Researcher: A leucine on a loop of the target, bacterial large ribosomal subunit protein uL18, meets both the framework and CDR2 of this nanobody.

The target sequence is MSQIDKAARRQKIKARSRATVHGNATRPRLCVYRSLSQIYAQLIDDESGKTLMAVSTMSKDNAGLQGSKSERSAAVGKQLAEKAIAQGISNVVFDRNGFRYHGRIKALADGAREAGLIF

The starting nanobody is EVQLVESGGGLVQAGGSLRLSCAASGFTVSTGQMDWYRQAPGKQRVVVASIDPGGSPDYSNSVKGRFTISRDNAKNTVYLQMNSLKPEDTAVYYCAAIVWDDVTQQWNRYWGQGTQVTVSS

Structure prediction before any mutation:
Amino acid sequence: MSQIDKAARRQKIKARSRATVHGNATRPRLCVYRSLSQIYAQLIDDESGKTLMAVSTMSKDNAGLQGSKSERSAAVGKQLAEKAIAQGISNVVFDRNGFRYHGRIKALADGAREAGLIF
Amino acid sequence: EVQLVESGGGLVQAGGSLRLSCAASGFTVSTGQMDWYRQAPGKQRVVVASIDPGGSPDYSNSVKGRFTISRDNAKNTVYLQMNSLKPEDTAVYYCAAIVWDDVTQQWNRYWGQGTQVTVSS
């Protein structure tokens, strides 16, 4: 594959990946960011460009959160799911944001599913 | 406008040291989650060091003990001190910030343009 073809292919793959994960107001996109010590989760309505809700280990309500990084990630997932369900949202589209589905990402997702979020 | 500008990269021999700088504007570095990522040729961009608003650092296993992240609030700048460099540390290093936006009520992630680090054997 030529250098030009490789560059074009990488741009195409990037654009297609983003295009296949899309949320709206009734089935928003569950977008996850992870740093080394913190995890952030948001529900995004891609049609309006608005974040419907956000939870993270950095939130004030989580200052006393105990446990391992994975246990705290599961708690964030549960909190997000509880907020979503209280507002009538039970179905989401999961966006790993390029992270592998294991560790803290999986723990967050498992917590959200245990609390009733469907994805 | 949030901007992150990395500097300090270059060519260094194995066992050597470099200090990277990330100058921030448009927000106060002590209010954001500040990360250093690196991307080796043909590989995914991965986080290697983080410092949270409280000043607590964290490191990936691949750099723990060799790299030190720090912050100078007066200069609004984050640093990555890289010691005992190895050829496998060769990568483009990116500064990143996760910052809360009170107007839109969401976390936004920002990237710098990157600085090349090349470690020769």

How do they fit together?

Modeller: Every structure and effect here comes from a computed prediction, not a measurement. Numbering runs sequentially along each chain, without an antibody scheme, and residues belong to the binder unless I assign them to the target.

That leucine, target L36, lies against V47, S50 and D58, and D58 also forms a salt bridge with target K69. CDR3 covers the target's strands around Y33, Y40 and T51. Each trial is compared with the parent sequence, meaning the best design so far.

Researcher: Does S50→W, in CDR2, bind more tightly than the parent sequence?

Modeller: No, it is predicted to bind less tightly. The serine rests against target L36 and hydrogen-bonds to its backbone. Tryptophan lacks that hydroxyl and probably crowds the loop, though the variant has no reliable pose to show it.

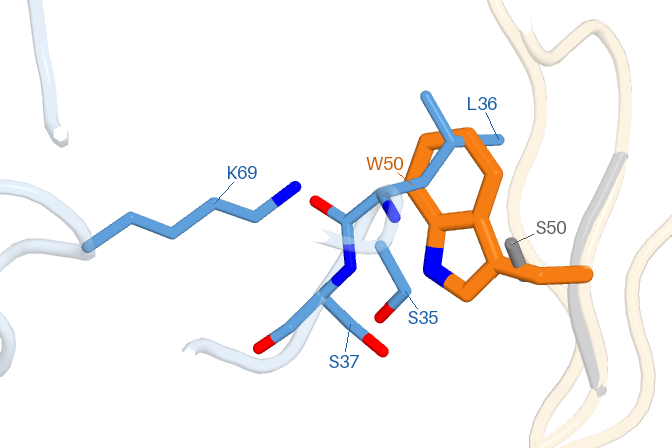
S50→W laid onto the parent pose, with the old side chain gray, the new one orange, and target S35, L36, S37 and K69 blue. In every panel, a dashed line is a polar contact in that particular model; the description keeps to bonds found in a majority of the models.

Researcher: How does S50→Y affect the bound state?

Modeller: The modelled bound state is destabilised, and its geometry is uncertain. Tyrosine has a hydroxyl, but presumably holds it too far out to replace serine's bond to the target backbone.

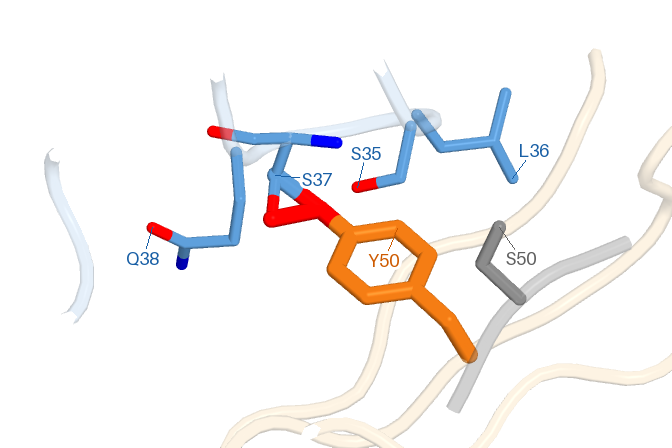
S50→Y beside target S35, L36, S37 and Q38.

Researcher: What does D35→Y, in CDR1, do to recognition of the target?

Modeller: Predicted recognition suffers. The aspartate only grazes target S35, and the variant cannot be placed with confidence, so the contacts explain little.

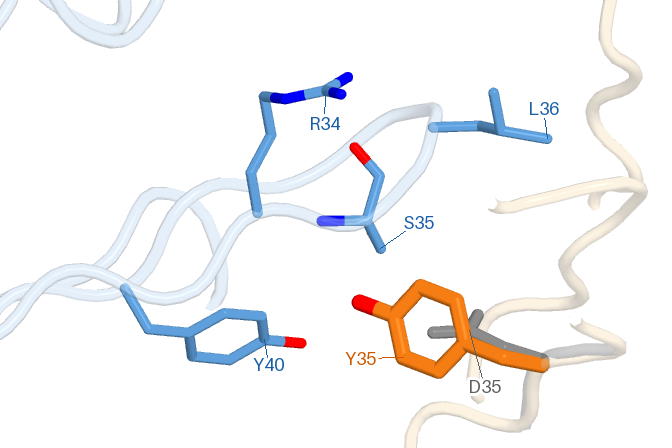
D35→Y laid onto the parent pose, near target R34, S35, L36 and Y40.

Researcher: Does W107→T, in CDR3, gain or lose affinity?

Modeller: It loses predicted affinity. The tryptophan spreads across target Y40, A54, S56 and M58, while its backbone hydrogen-bonds to target Q42. Threonine yields no dependable pose and is probably too small to cover that surface.

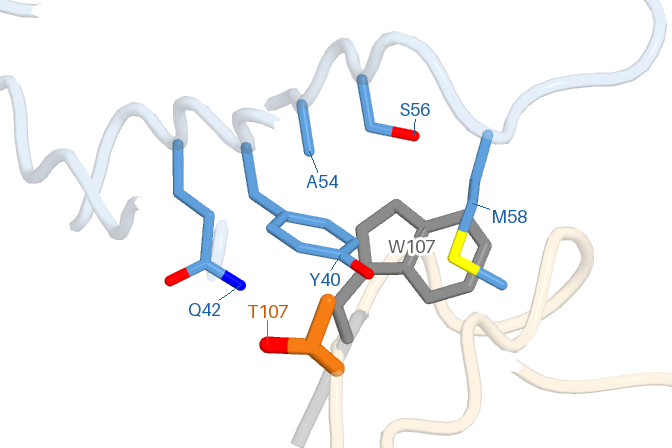
W107→T with target Y40, Q42, A54, S56 and M58.

Researcher: Is binding tighter with D35→S?

Modeller: No, it is expected to be weaker, with the pose unresolved. Since a small side chain falls short as well as a large one, aspartate's charge or shape may matter, although its slight contact does not show why.

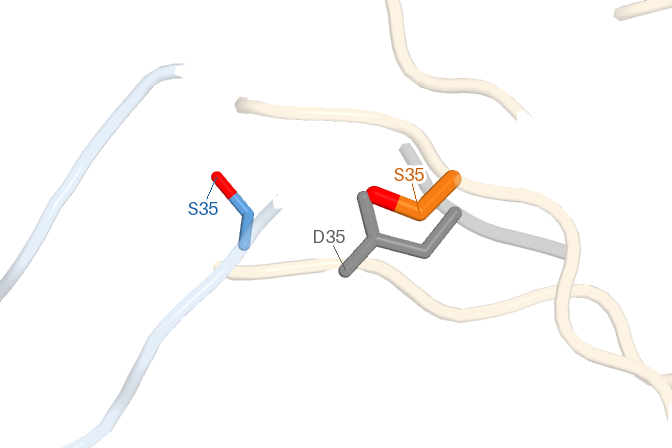
D35→S beside target S35.

Researcher: How would you characterise the bound state with W107→Q?

Modeller: It is destabilised in the prediction, and no clear arrangement emerges. Glutamine reaches further than threonine, but a flexible polar chain seems a poor substitute for a broad ring against target Y40.

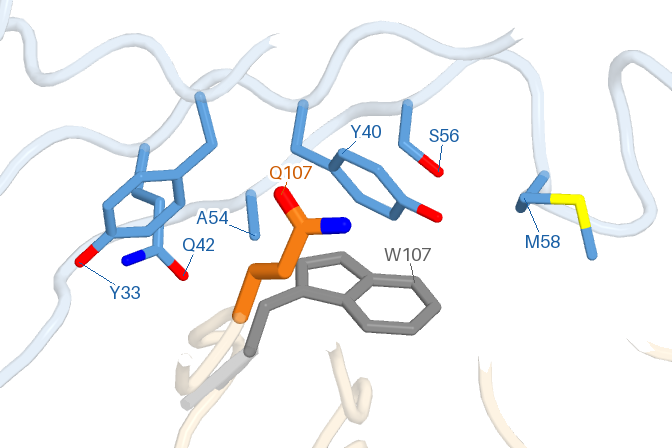
W107→Q laid onto the parent pose, among target Y33, Y40, Q42, A54, S56 and M58.

Researcher: How well does W107→L recognise the target?

Modeller: Less well, by the prediction, and again without a trustworthy pose. Leucine is hydrophobic, so that property alone appears insufficient. The position probably needs tryptophan's wide, flat face.

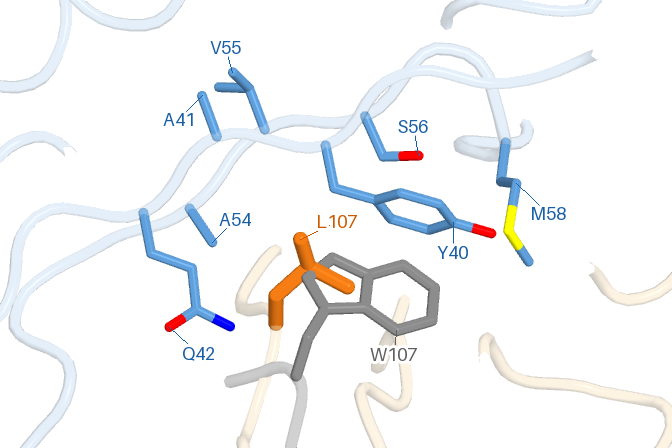
W107→L with target Y40, A41, Q42, A54, V55, S56 and M58.

Researcher: Which way does affinity move with D52→W, in CDR2?

Modeller: Computed affinity falls. The aspartate makes only glancing contact with target Q38. A bulky ring may not fit there, but the variant's placement is too uncertain to say. The starting design remains the parent sequence.

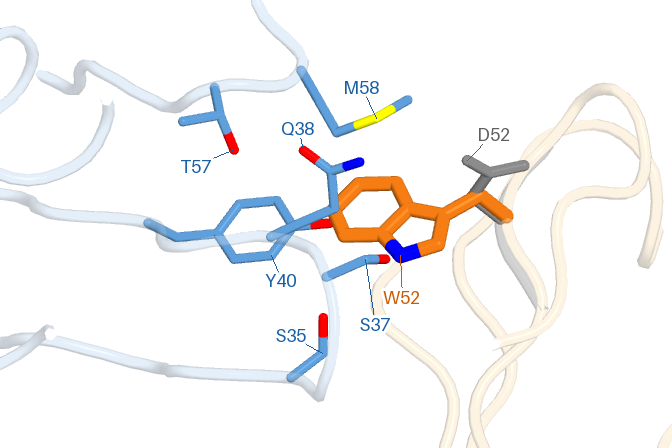
D52→W laid onto the parent pose, near target S35, S37, Q38, Y40 and M58.

Researcher: Does G54→R, also in CDR2, bind more tightly?

Modeller: Yes, it is predicted to, and the swap is carried forward. Glycine has no consistent contact, whereas arginine lies against target M58, plausibly using the hydrocarbon part of its side chain. The pose also shifts, adding hydrogen bonds from Q33 to target S35 and from D52 to target Q38, and bringing W100 against target A54. The benefit may be spread across these contacts.

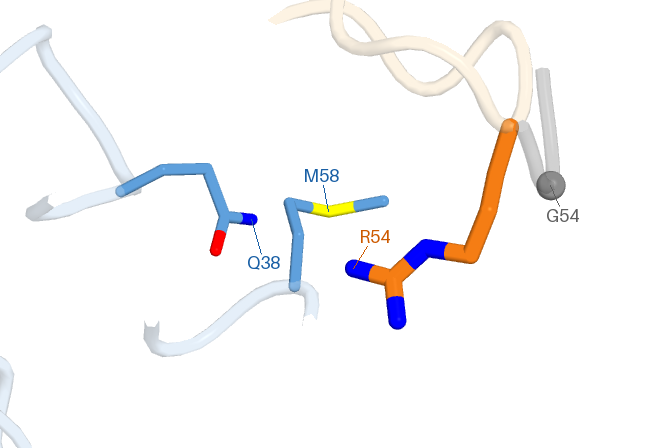
G54→R beside target Q38 and M58.

Researcher: What is the impact of R109→L, in CDR3, on the bound state?

Modeller: The modelled bound state is stabilised, so L109 joins R54 in the parent sequence. Both the old and new side chains touch target Y33, but the binder moves. D35 and Y37 gain hydrogen bonds to that tyrosine, and Y37 also packs against it, while W107 loses contact with it. Removing the long, charged arginine may let its neighbours settle around the ring.

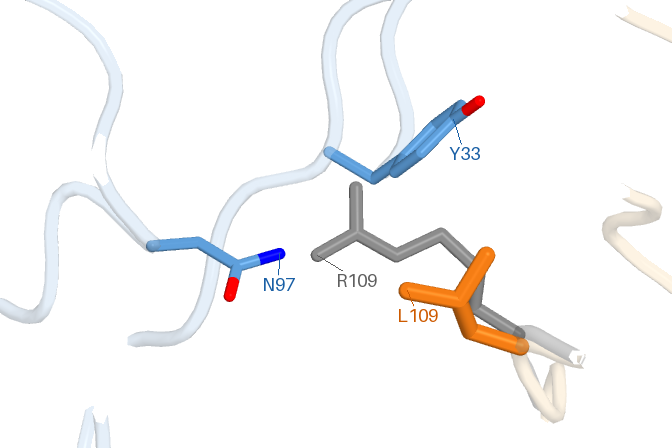
R109→L with the old binder laid onto the new pose, near target Y33 and N97.

Researcher: How does Q33→V, in CDR1, affect recognition?

Modeller: Predicted recognition suffers badly. The glutamine hydrogen-bonds to target S35 and Y40, and packs against both of them and target Q38. Valine's side chain cannot make those bonds, which probably explains why no convincing pose remains.

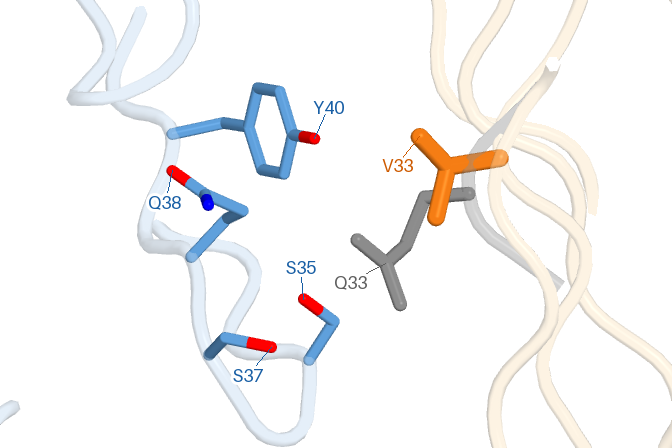
Q33→V with target S35, S37, Q38 and Y40.

Researcher: Does D35→H lose or gain affinity?

Modeller: It loses a great deal of predicted affinity. In this parent sequence, D35 hydrogen-bonds to target Y33 and S35. Histidine is polar too, but its ring may be unable to reproduce that geometry, and the variant has no reliable pose.

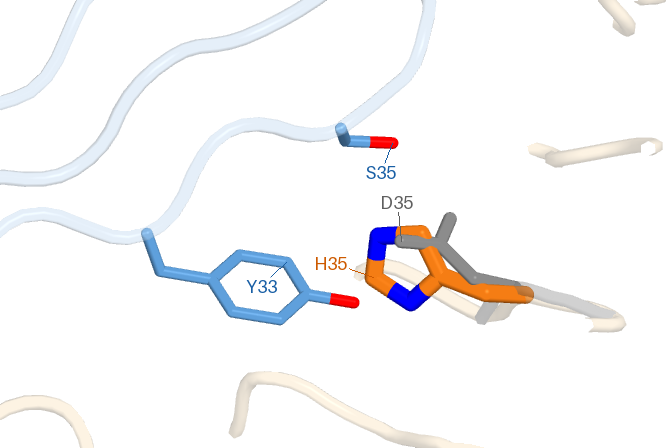
D35→H laid onto the parent pose, beside target Y33 and S35.

Researcher: Does I98→V, in CDR3, tighten binding?

Modeller: No, it is expected to bind about as tightly. Valine keeps isoleucine's contacts with target Y33 and Y40, suggesting that the extra carbon adds little. The parent sequence keeps I98.

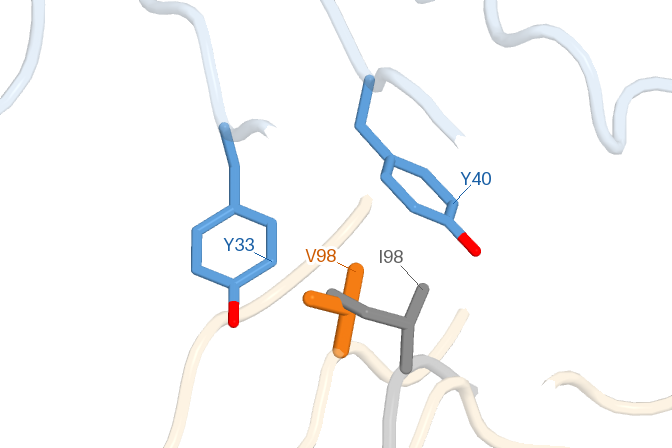
I98→V beside target Y33 and Y40.

Researcher: What happens to the bound state with Q33→D?

Modeller: It is stabilised in the prediction, and the swap is kept. Aspartate preserves the hydrogen bonds to target S35 and Y40, though its packing narrows to the tyrosine. A short carboxylate may suit those two hydroxyl-bearing residues, offering the acceptors that valine lacks.

Elsewhere, I98 gains contact with target R34, and the T104 backbone bonds to target T51. D35 trades both its hydrogen bonds for packing against target S35, and Y37 loses its bond to target Y33, so the gain may reflect the whole rearrangement.

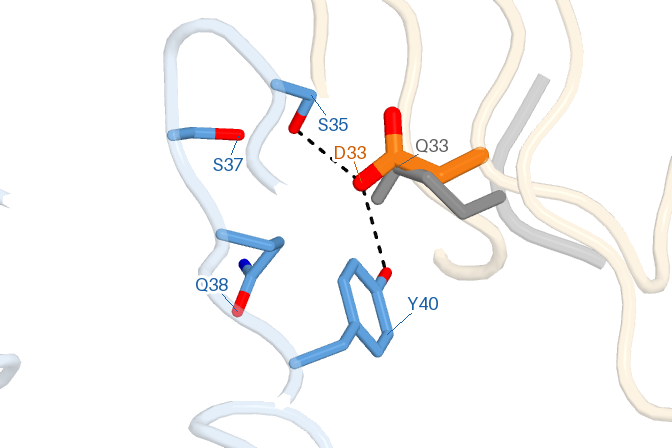
Q33→D with target S35, S37, Q38 and Y40.

Researcher: What does Q106→R, in CDR3, do to recognition?

Modeller: Predicted recognition improves, and R106 enters the parent sequence. Like glutamine, arginine touches and hydrogen-bonds to target T51, but it also reaches target I44 and bonds to the backbone of target G49. Those additions apparently outweigh the nearby positive charge of target R29.

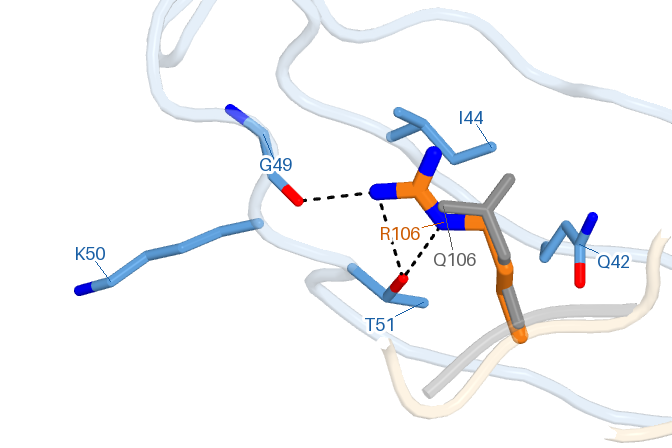
Q106→R with target Q42, I44, G49, K50 and T51.

Researcher: On this parent sequence, does W107→L gain or lose affinity?

Modeller: Computed affinity drops sharply. The tryptophan now spans target Y33, Y40, Q42, A54, V55 and S56, and keeps its backbone bond to target Q42. Leucine again leaves the pose undetermined, so the gains elsewhere do not seem to make the large ring dispensable.

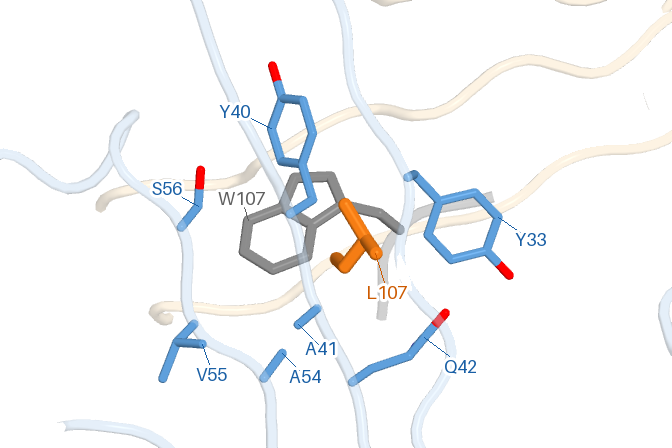
W107→L among target Y33, Y40, Q42, A54, V55 and S56.

Researcher: Does L109→I bind more tightly?

Modeller: No, modelled binding is weaker. Both isomers rest against target Y33, so the contacts do not explain the difference. Branching nearer the backbone may make isoleucine a more awkward fit.

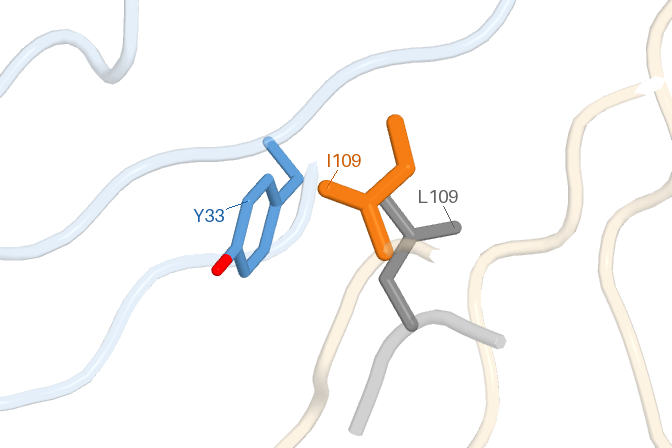
L109→I beside target Y33.

Researcher: How does the bound state respond to R106→L?

Modeller: It is predicted to be strongly destabilised. Leucine still touches target I44 and T51, but the hydrogen bonds to target G49 and T51 disappear, as does the T104 backbone bond to target T51. Packing alone seems insufficient here, even with the like charge removed.

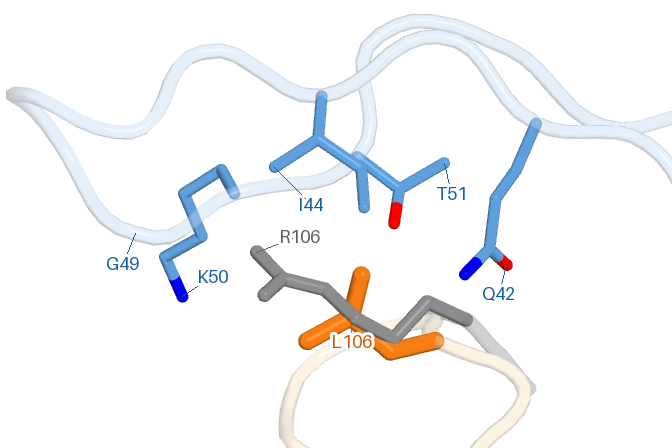
R106→L with target Q42, I44, G49, K50 and T51.

Researcher: What is the effect of L109→Q on recognition?

Modeller: Predicted recognition looks essentially the same, and L109 stays. Glutamine keeps the contact with target Y33, although W107 loses its own. Since a polar residue matches leucine, the earlier gain may owe more to removing arginine than to adding hydrophobicity.

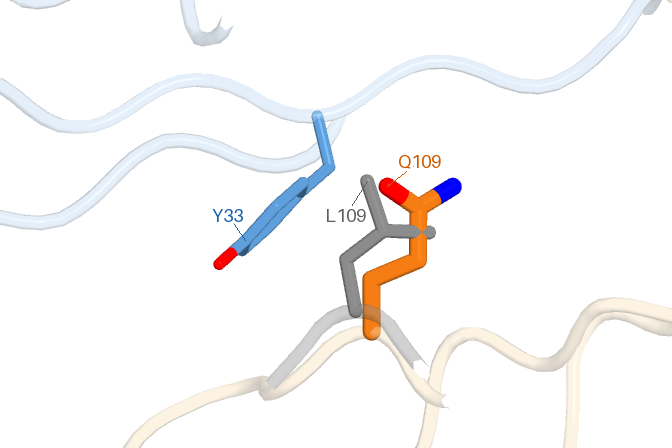
L109→Q beside target Y33.

Researcher: Which design ranks best overall?

Modeller: The one carrying Q33→D + G54→R + Q106→R + R109→L. It ranks far above the start, and its interface is predicted with confidence.

Its sequence is EVQLVESGGGLVQAGGSLRLSCAASGFTVSTGDMDWYRQAPGKQRVVVASIDPRGSPDYSNSVKGRFTISRDNAKNTVYLQMNSLKPEDTAVYYCAAIVWDDVTQRWNLYWGQGTQVTVSS

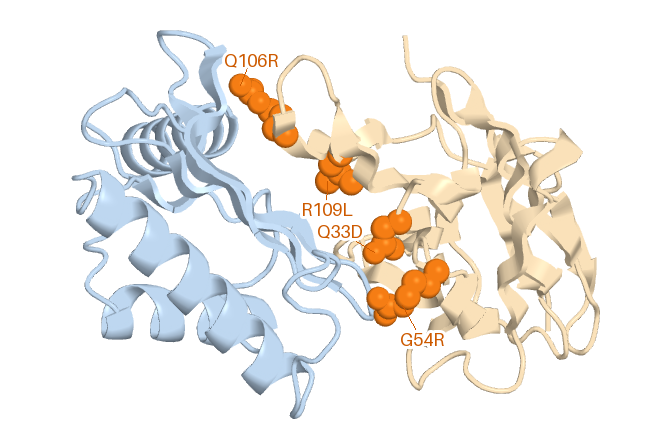
The whole final complex, with the target pale blue, the binder pale orange and the side chains that differ from the start as orange spheres.

Researcher: What does this target want from a binder?

Modeller: In CDR3, the predictions favour tryptophan at 107, spread over target Y40 and its neighbours, and a long hydrogen-bond donor at 106, where arginine reaches target G49 and T51. Against target Y33, they accept isoleucine or valine at 98, and prefer leucine or glutamine at 109 to arginine or isoleucine.

Around target S35 and L36, they favour compact polar side chains: aspartate at 33 and 35, and serine at 50. They also favour arginine over glycine at 54, against target M58, while D52 supplies a bond to target Q38. V47, P53 and D58 make contacts in both the starting and final models, but no trial tests them.

The swaps to avoid, on these predictions, are large aromatics at 50 or 52, tyrosine, serine or histidine at 35, and smaller residues at 107. The same goes for nonpolar replacements at 33 or 106, which give up hydrogen bonds to the target.